Mutations in a nanobody designed against SpoVG

The target was the putative septation protein SpoVG from Fusobacterium nucleatum subsp. nucleatum.

Target sequence: MKVTNVKIKKVDGDKFDRLRAYVDVTLDDCLVIHGLKLMQGEQGMFVAMPSRKMRNEEFKDIVHPICPELRNDITKVVQEKYFALDQEQEAVI

Starting nanobody, numbered sequentially rather than by an antibody scheme: QLQLVESGGGLVQAGGSMRLSCAASRNIINYMMGWHRQAPGKQRELVAKIEGTKPDYADSVKGRFTISRDNTKNTVYLQMNSLKVEDTAVYYCAANGLKRHEVYWGQGTQVTVSS

Nothing was measured in the lab: every structure and every effect was a computational prediction.

1. R100F replaced a binder CDR3 arginine that lay against target F59, hydrogen-bonded to its backbone and formed a salt bridge with target D61. Predicted binding versus the starting design: equivalent, so the start was retained. F100 lost both polar contacts but rested on target S51 and F59, and binder E51 gained contact with target E42. The added packing may have roughly repaid the lost bonds.

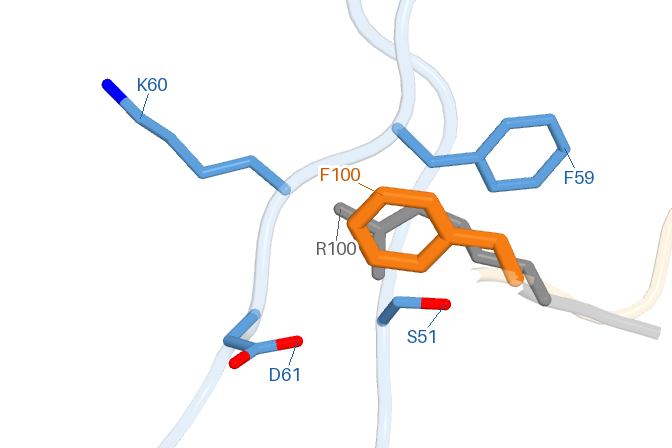
R100F beside target S51, F59, K60 and D61, with the old side chain gray, the new one orange and target residues blue. In every panel, a dashed line is a polar contact in that particular model; the text follows the consensus of the predictions, so the two can differ.

2. R26N changed a CDR1 arginine that only grazed target E57. Basically, the mutation nudged predicted binding slightly upward, and this became the best design so far. N26 had no steady contact with the target, so no new interaction explained the small gain.

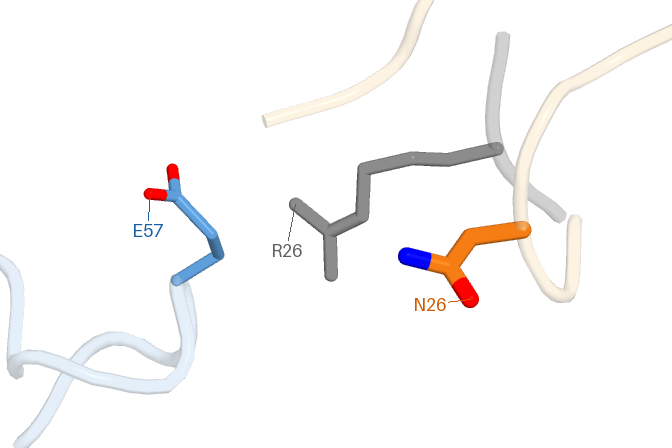
R26N shown with target E57.

3. L98I moved the branch point of a CDR3 side chain that brushed target R18 and F46. What it did to predicted binding, relative to the best design so far, was reduce it, and L98 stayed. The variant could not be placed reliably on the target. Branching next to the backbone may have disfavored the loop shape that leucine allowed.

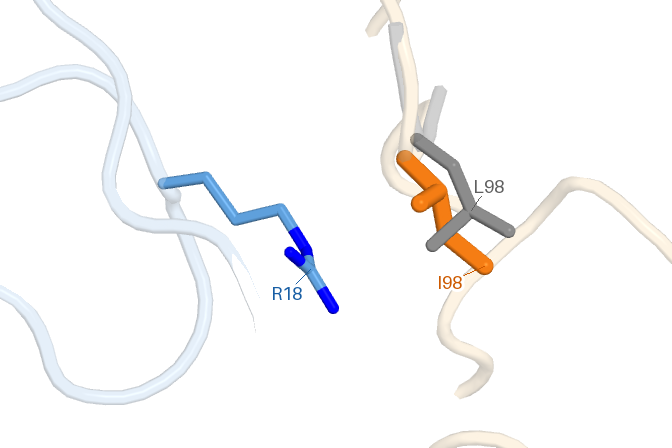
L98I shown with target R18.

4. R100Y replaced the CDR3 arginine, which in the best design so far simply leaned on target F59. The variant was predicted to bind more avidly than that design and was carried forward. Y100 packed against target S51 and F59 and hydrogen-bonded to target D61. Phenylalanine had made the same packing contacts without a gain, which pointed to the hydroxyl and its bond to the carboxylate as the useful addition.

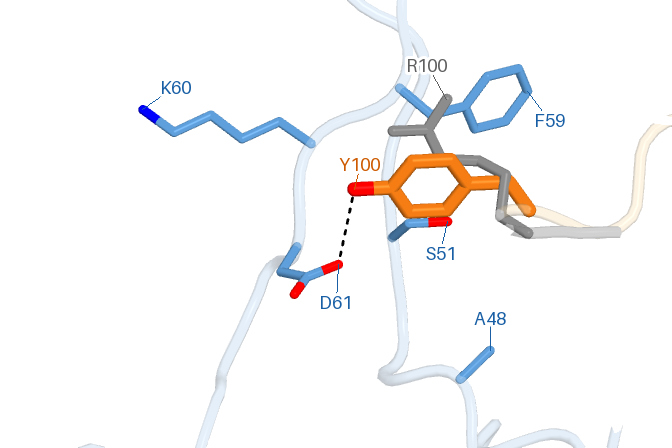
R100Y among target A48, S51, F59, K60 and D61.

5. M32L altered a CDR1 methionine lying against target F16 and R18. The computed effect was binding neither clearly stronger nor weaker than in the best design so far, and M32 was kept. Leucine held both contacts. The backbones of binder G97 and L98 gained hydrogen bonds to target R18, while binder K49 came away from target F16. A similarly sized hydrophobic residue apparently served about as well.

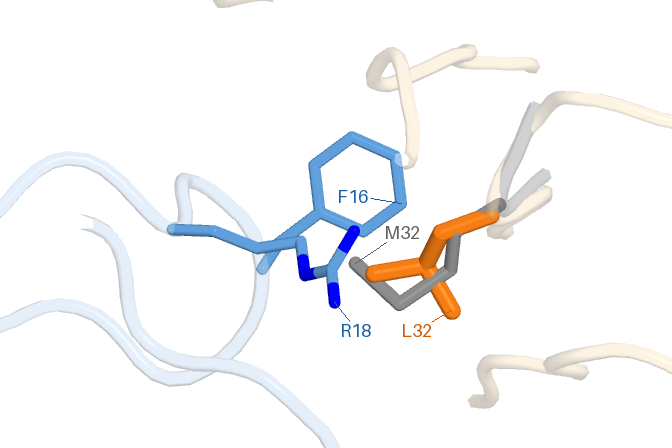
M32L beside target F16 and R18.

6. N96T changed a CDR3 asparagine that hydrogen-bonded to the backbone of target F16 and sat against both F16 and target R18. Predicted binding versus the best design so far: far worse, and the mutation was dropped. No dependable model of the complex emerged. Threonine is shorter and beta-branched, and probably could not reach the target backbone as the amide had.

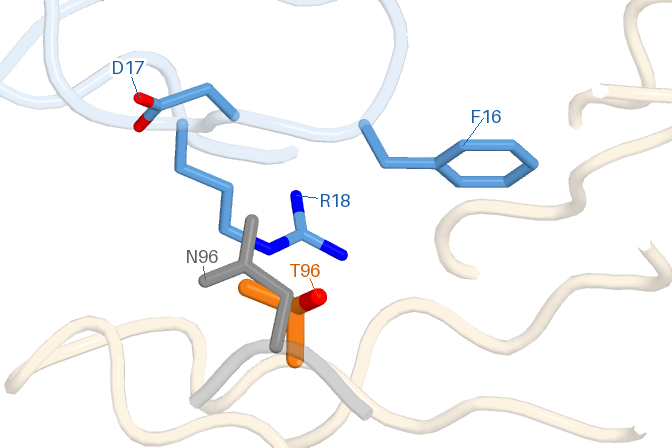
N96T beside target F16, D17 and R18.

7. K99L removed the charge of a CDR3 lysine in marginal contact with target F46 and A48. In short, it pushed predicted binding below the best design so far, and K99 remained. L99 was just as marginal a contact. Elsewhere, binder K54 met target E42 and binder Y104 hydrogen-bonded to target K53, but binder L46 left target F16. That loss may have mattered, though the contacts gave no clear explanation.

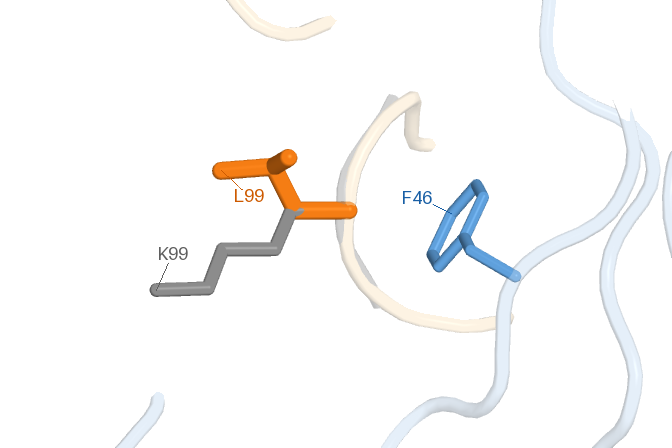
K99L shown with target F46.

8. N96D put a carboxylate in place of the CDR3 amide that bonded to the target F16 backbone and touched target F16 and R18. What this did to modelled binding, relative to the best design so far, was reduce it sharply, so N96 stayed. The bound arrangement was too uncertain to read. Aspartate has nearly the shape of asparagine but cannot donate a side-chain hydrogen bond. Together with N96T, this suggested a need for a donor with the proper reach.

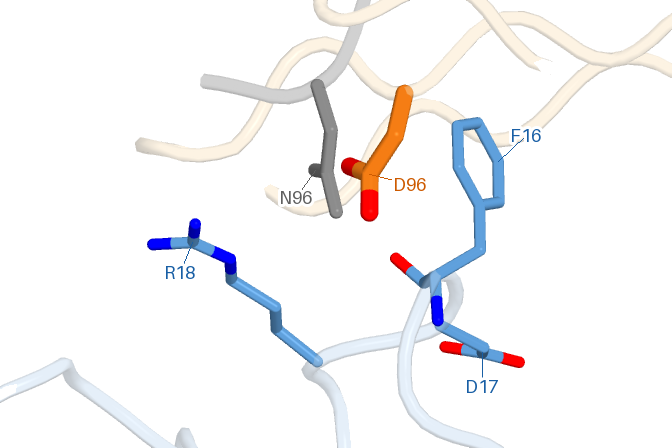
N96D beside target F16, D17 and R18.

9. M32E introduced a negative charge where the CDR1 methionine rested on target F16 and R18. The variant was expected to bind less avidly than the best design so far and was set aside. E32 formed a salt bridge with R18, but lost F16 and sat near the like charge of target E42. Among other shifts, binder L46 lost target K15 and F16, while binder V103 reached F16. Since leucine had been tolerated, repulsion and poorer hydrophobic cover probably outweighed the salt bridge.

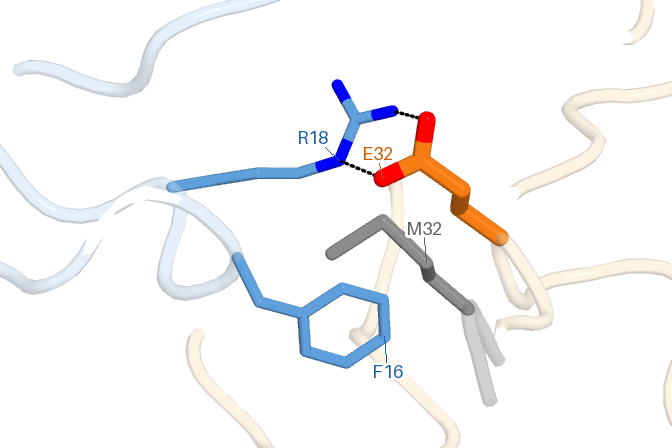
M32E beside target F16 and R18.

10. K99W placed a large aromatic ring at the CDR3 position that skimmed target F46 and A48. The predicted effect was much weaker binding than in the best design so far, and lysine was retained. No trustworthy placement was found. With leucine also unfavorable, this position may have needed a flexible, polar residue comfortable in solvent, despite the hydrophobic target residues nearby.

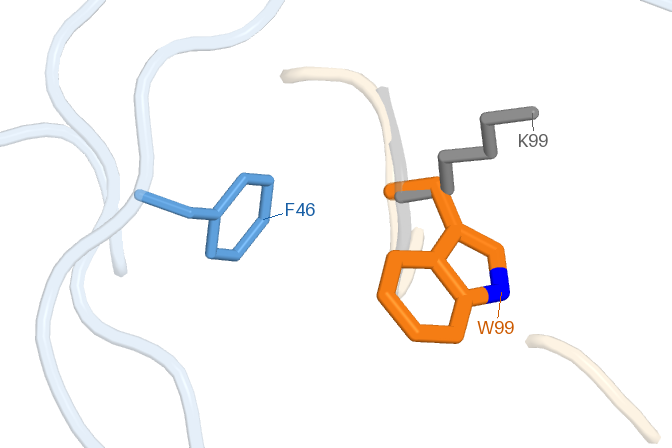
K99W shown with target F46.

11. N26R restored the original CDR1 arginine in place of an asparagine with no lasting target contact. Predicted binding versus the best design so far: about equivalent, so N26 stayed. R26 hydrogen-bonded to the backbone of target E57, to no evident benefit. Alongside the slight effect in step 2, this suggested that the position mattered little.

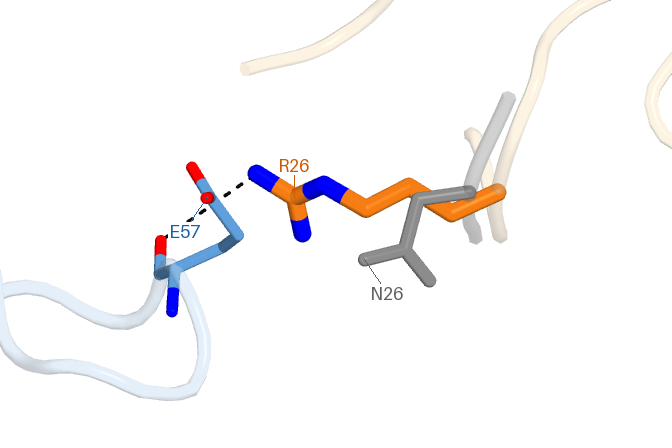
N26R shown with target E57.

12. H101Y enlarged a CDR3 histidine that hydrogen-bonded to target D17 and nestled among target D17, L19, K37 and M39. Basically, it moved predicted binding downward from the best design so far and was not kept. Y101 preserved those contacts, and the gains elsewhere included a salt bridge from binder D56 to target K15. However, binder Y100 traded its bond to target D61 for one to the target F59 backbone, and binder K49 lost target F16. The larger ring may have shifted its neighbors unfavorably.

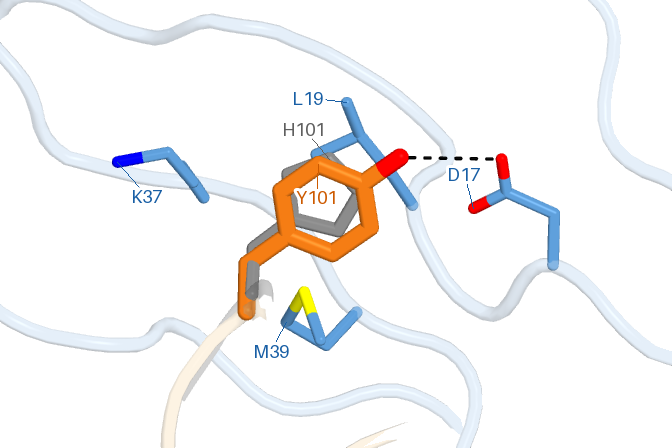
H101Y among target D17, L19, K37 and M39.

13. Y100H shrank the CDR3 ring that lay on target S51 and F59 and bonded to target D61. What the variant did to computed binding was lower it relative to the best design so far, which kept Y100. H100 touched only F59, although binder G97 and L98 gained backbone hydrogen bonds to target R18. Histidine seemed too short to span the site that tyrosine covered.

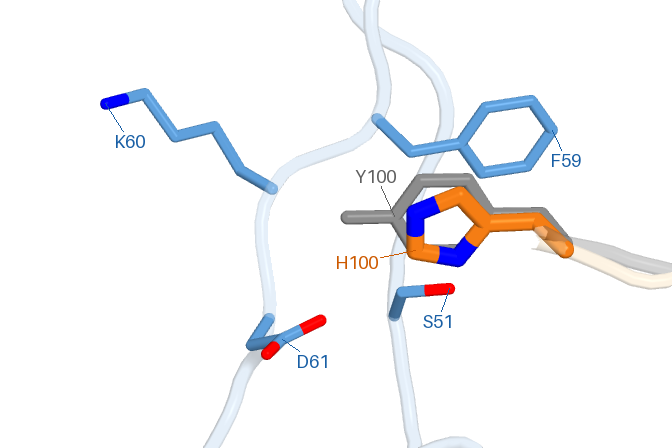
Y100H beside target S51, F59, K60 and D61.

14. L98G removed the CDR3 side chain that lightly touched target R18 and F46. The variant was predicted to bind far less avidly than the best design so far and was discarded. It yielded no reliable complex, and such light contacts hardly explained the size of the loss. Since isoleucine had also done poorly, leucine probably supported a particular loop conformation, which glycine would have loosened.

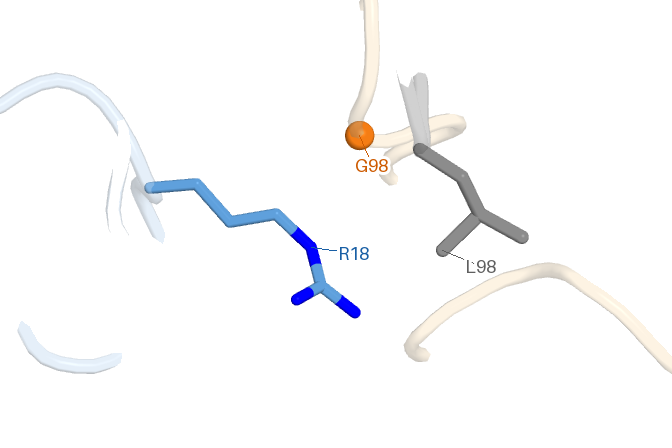
L98G shown with target R18.

15. E51W replaced a CDR2 glutamate that formed a salt bridge with target R18 but lay close to the negative charge of target E42. The predicted effect was stronger binding, and the variant became the best design so far. W51 packed against target R18, G41 and E42. Binder N96 switched its hydrogen bond from the backbone of target F16 to that of R18, and the backbones of binder G97 and L98 also bonded to R18. A broad, neutral ring probably helped by adding surface while removing repulsion.

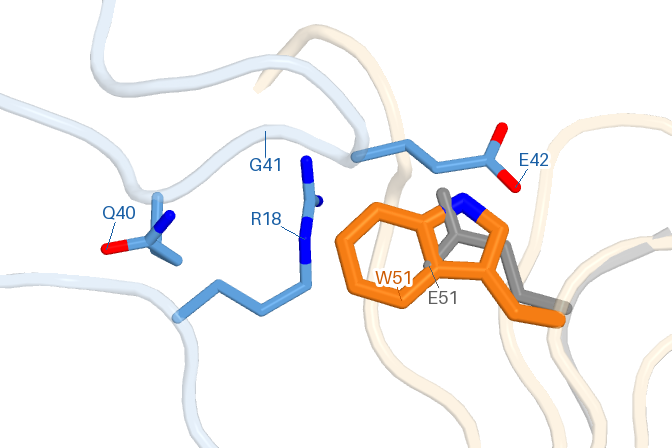
E51W among target R18, Q40, G41 and E42.

16. Y100I substituted a branched aliphatic residue for the CDR3 tyrosine that contacted target S51, F59 and D61. Predicted binding versus the best design so far: far worse, and tyrosine stayed. The binder could not be positioned with confidence. Isoleucine has neither a flat ring nor a polar tip, and the better tolerated residues here all had at least one. Its beta-branching may also have strained the loop.

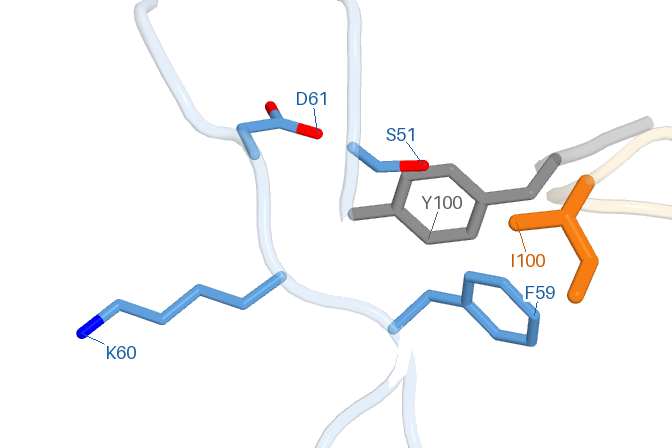
Y100I beside target S51, F59, K60 and D61.

17. E102M neutralized a CDR3 glutamate that rested against target F59. In short, it drove predicted binding far below the best design so far, and E102 was retained. There was no credible bound structure to inspect. The packing contact did not explain the loss, because methionine usually suits an aromatic neighbor. The carboxylate may instead have supported the loop shape or complemented positive charges on the target.

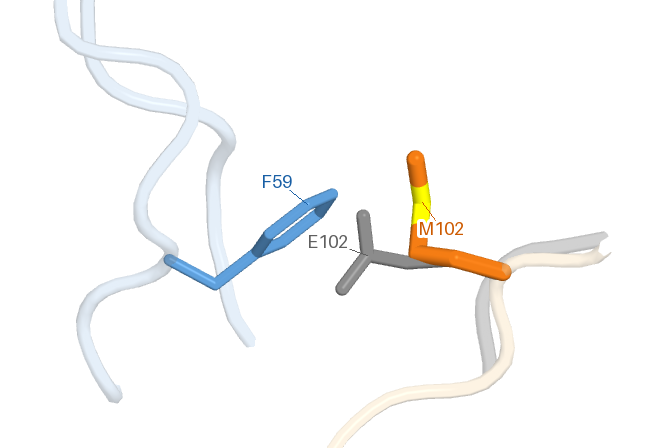
E102M shown with target F59.

18. G97D added an acidic side chain to a CDR3 glycine whose backbone hydrogen-bonded to target R18. What it did to predicted binding, relative to the best design so far, was cut it severely, so G97 stayed. The variant's position on the target was unresolved. Glycine may have permitted a backbone turn or a tight fit that aspartate could not adopt, whatever its attraction to arginine.

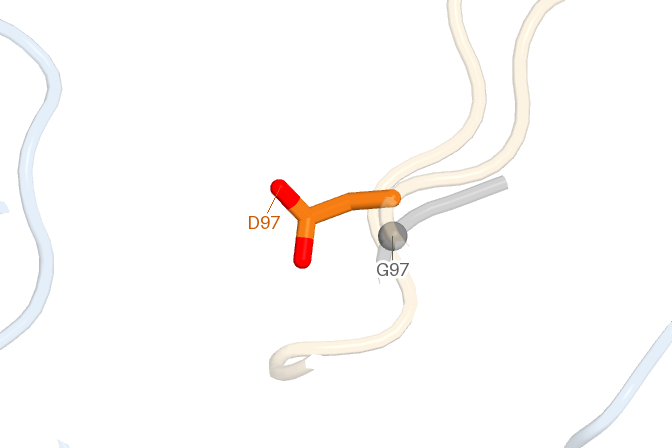
G97D, with no target residue near enough to be drawn.

The best design overall carried R26N, E51W and R100Y. It was predicted to bind far better than the start, and its modelled interface was moderately confident.

Final sequence: QLQLVESGGGLVQAGGSMRLSCAASNNIINYMMGWHRQAPGKQRELVAKIWGTKPDYADSVKGRFTISRDNTKNTVYLQMNSLKVEDTAVYYCAANGLKYHEVYWGQGTQVTVSS

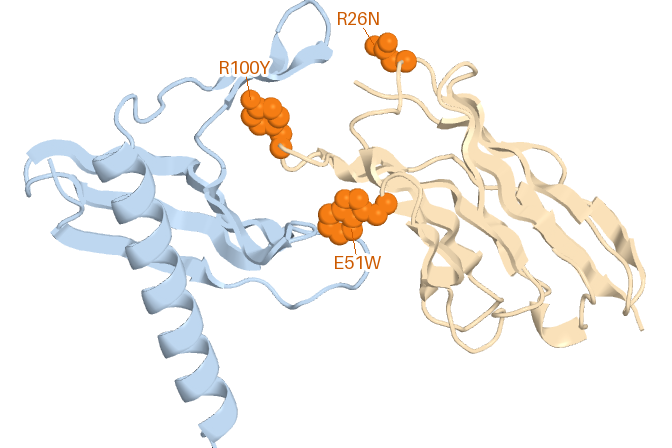
The whole final complex, with the target pale blue, the binder pale orange and the side chains changed by R26N, E51W and R100Y as orange spheres.

The predictions favored a binder that enclosed the target loop from K15 to L19. Binder M32, H36, L46, K49, A94 and N96 surrounded target F16, while target R18 was held by binder M32, W51 and N96 and by the backbones of G97 and L98. Here the preferred side chains were methionine or leucine at 32, tryptophan at 51 and asparagine at 96. Glutamate at 32 or 51 did less well despite pairing with R18, probably in part because target E42 lay so close.

Toward the target strands, the predictions favored tyrosine at binder position 100, with its ring on target S51 and F59 and a hydrogen bond to target D61. They also favored keeping binder H101 against target D17, L19 and M39, and binder E102 beside target F59. Binder G97, L98 and K99 were best left alone despite their sparse side-chain contacts, whereas position 26 made little difference. The changes to avoid in CDR3 were beta-branched residues at 96, 98 or 100, aspartate at 96 or 97, glycine at 98, histidine at 100, tyrosine at 101, and hydrophobic replacements for K99 or E102.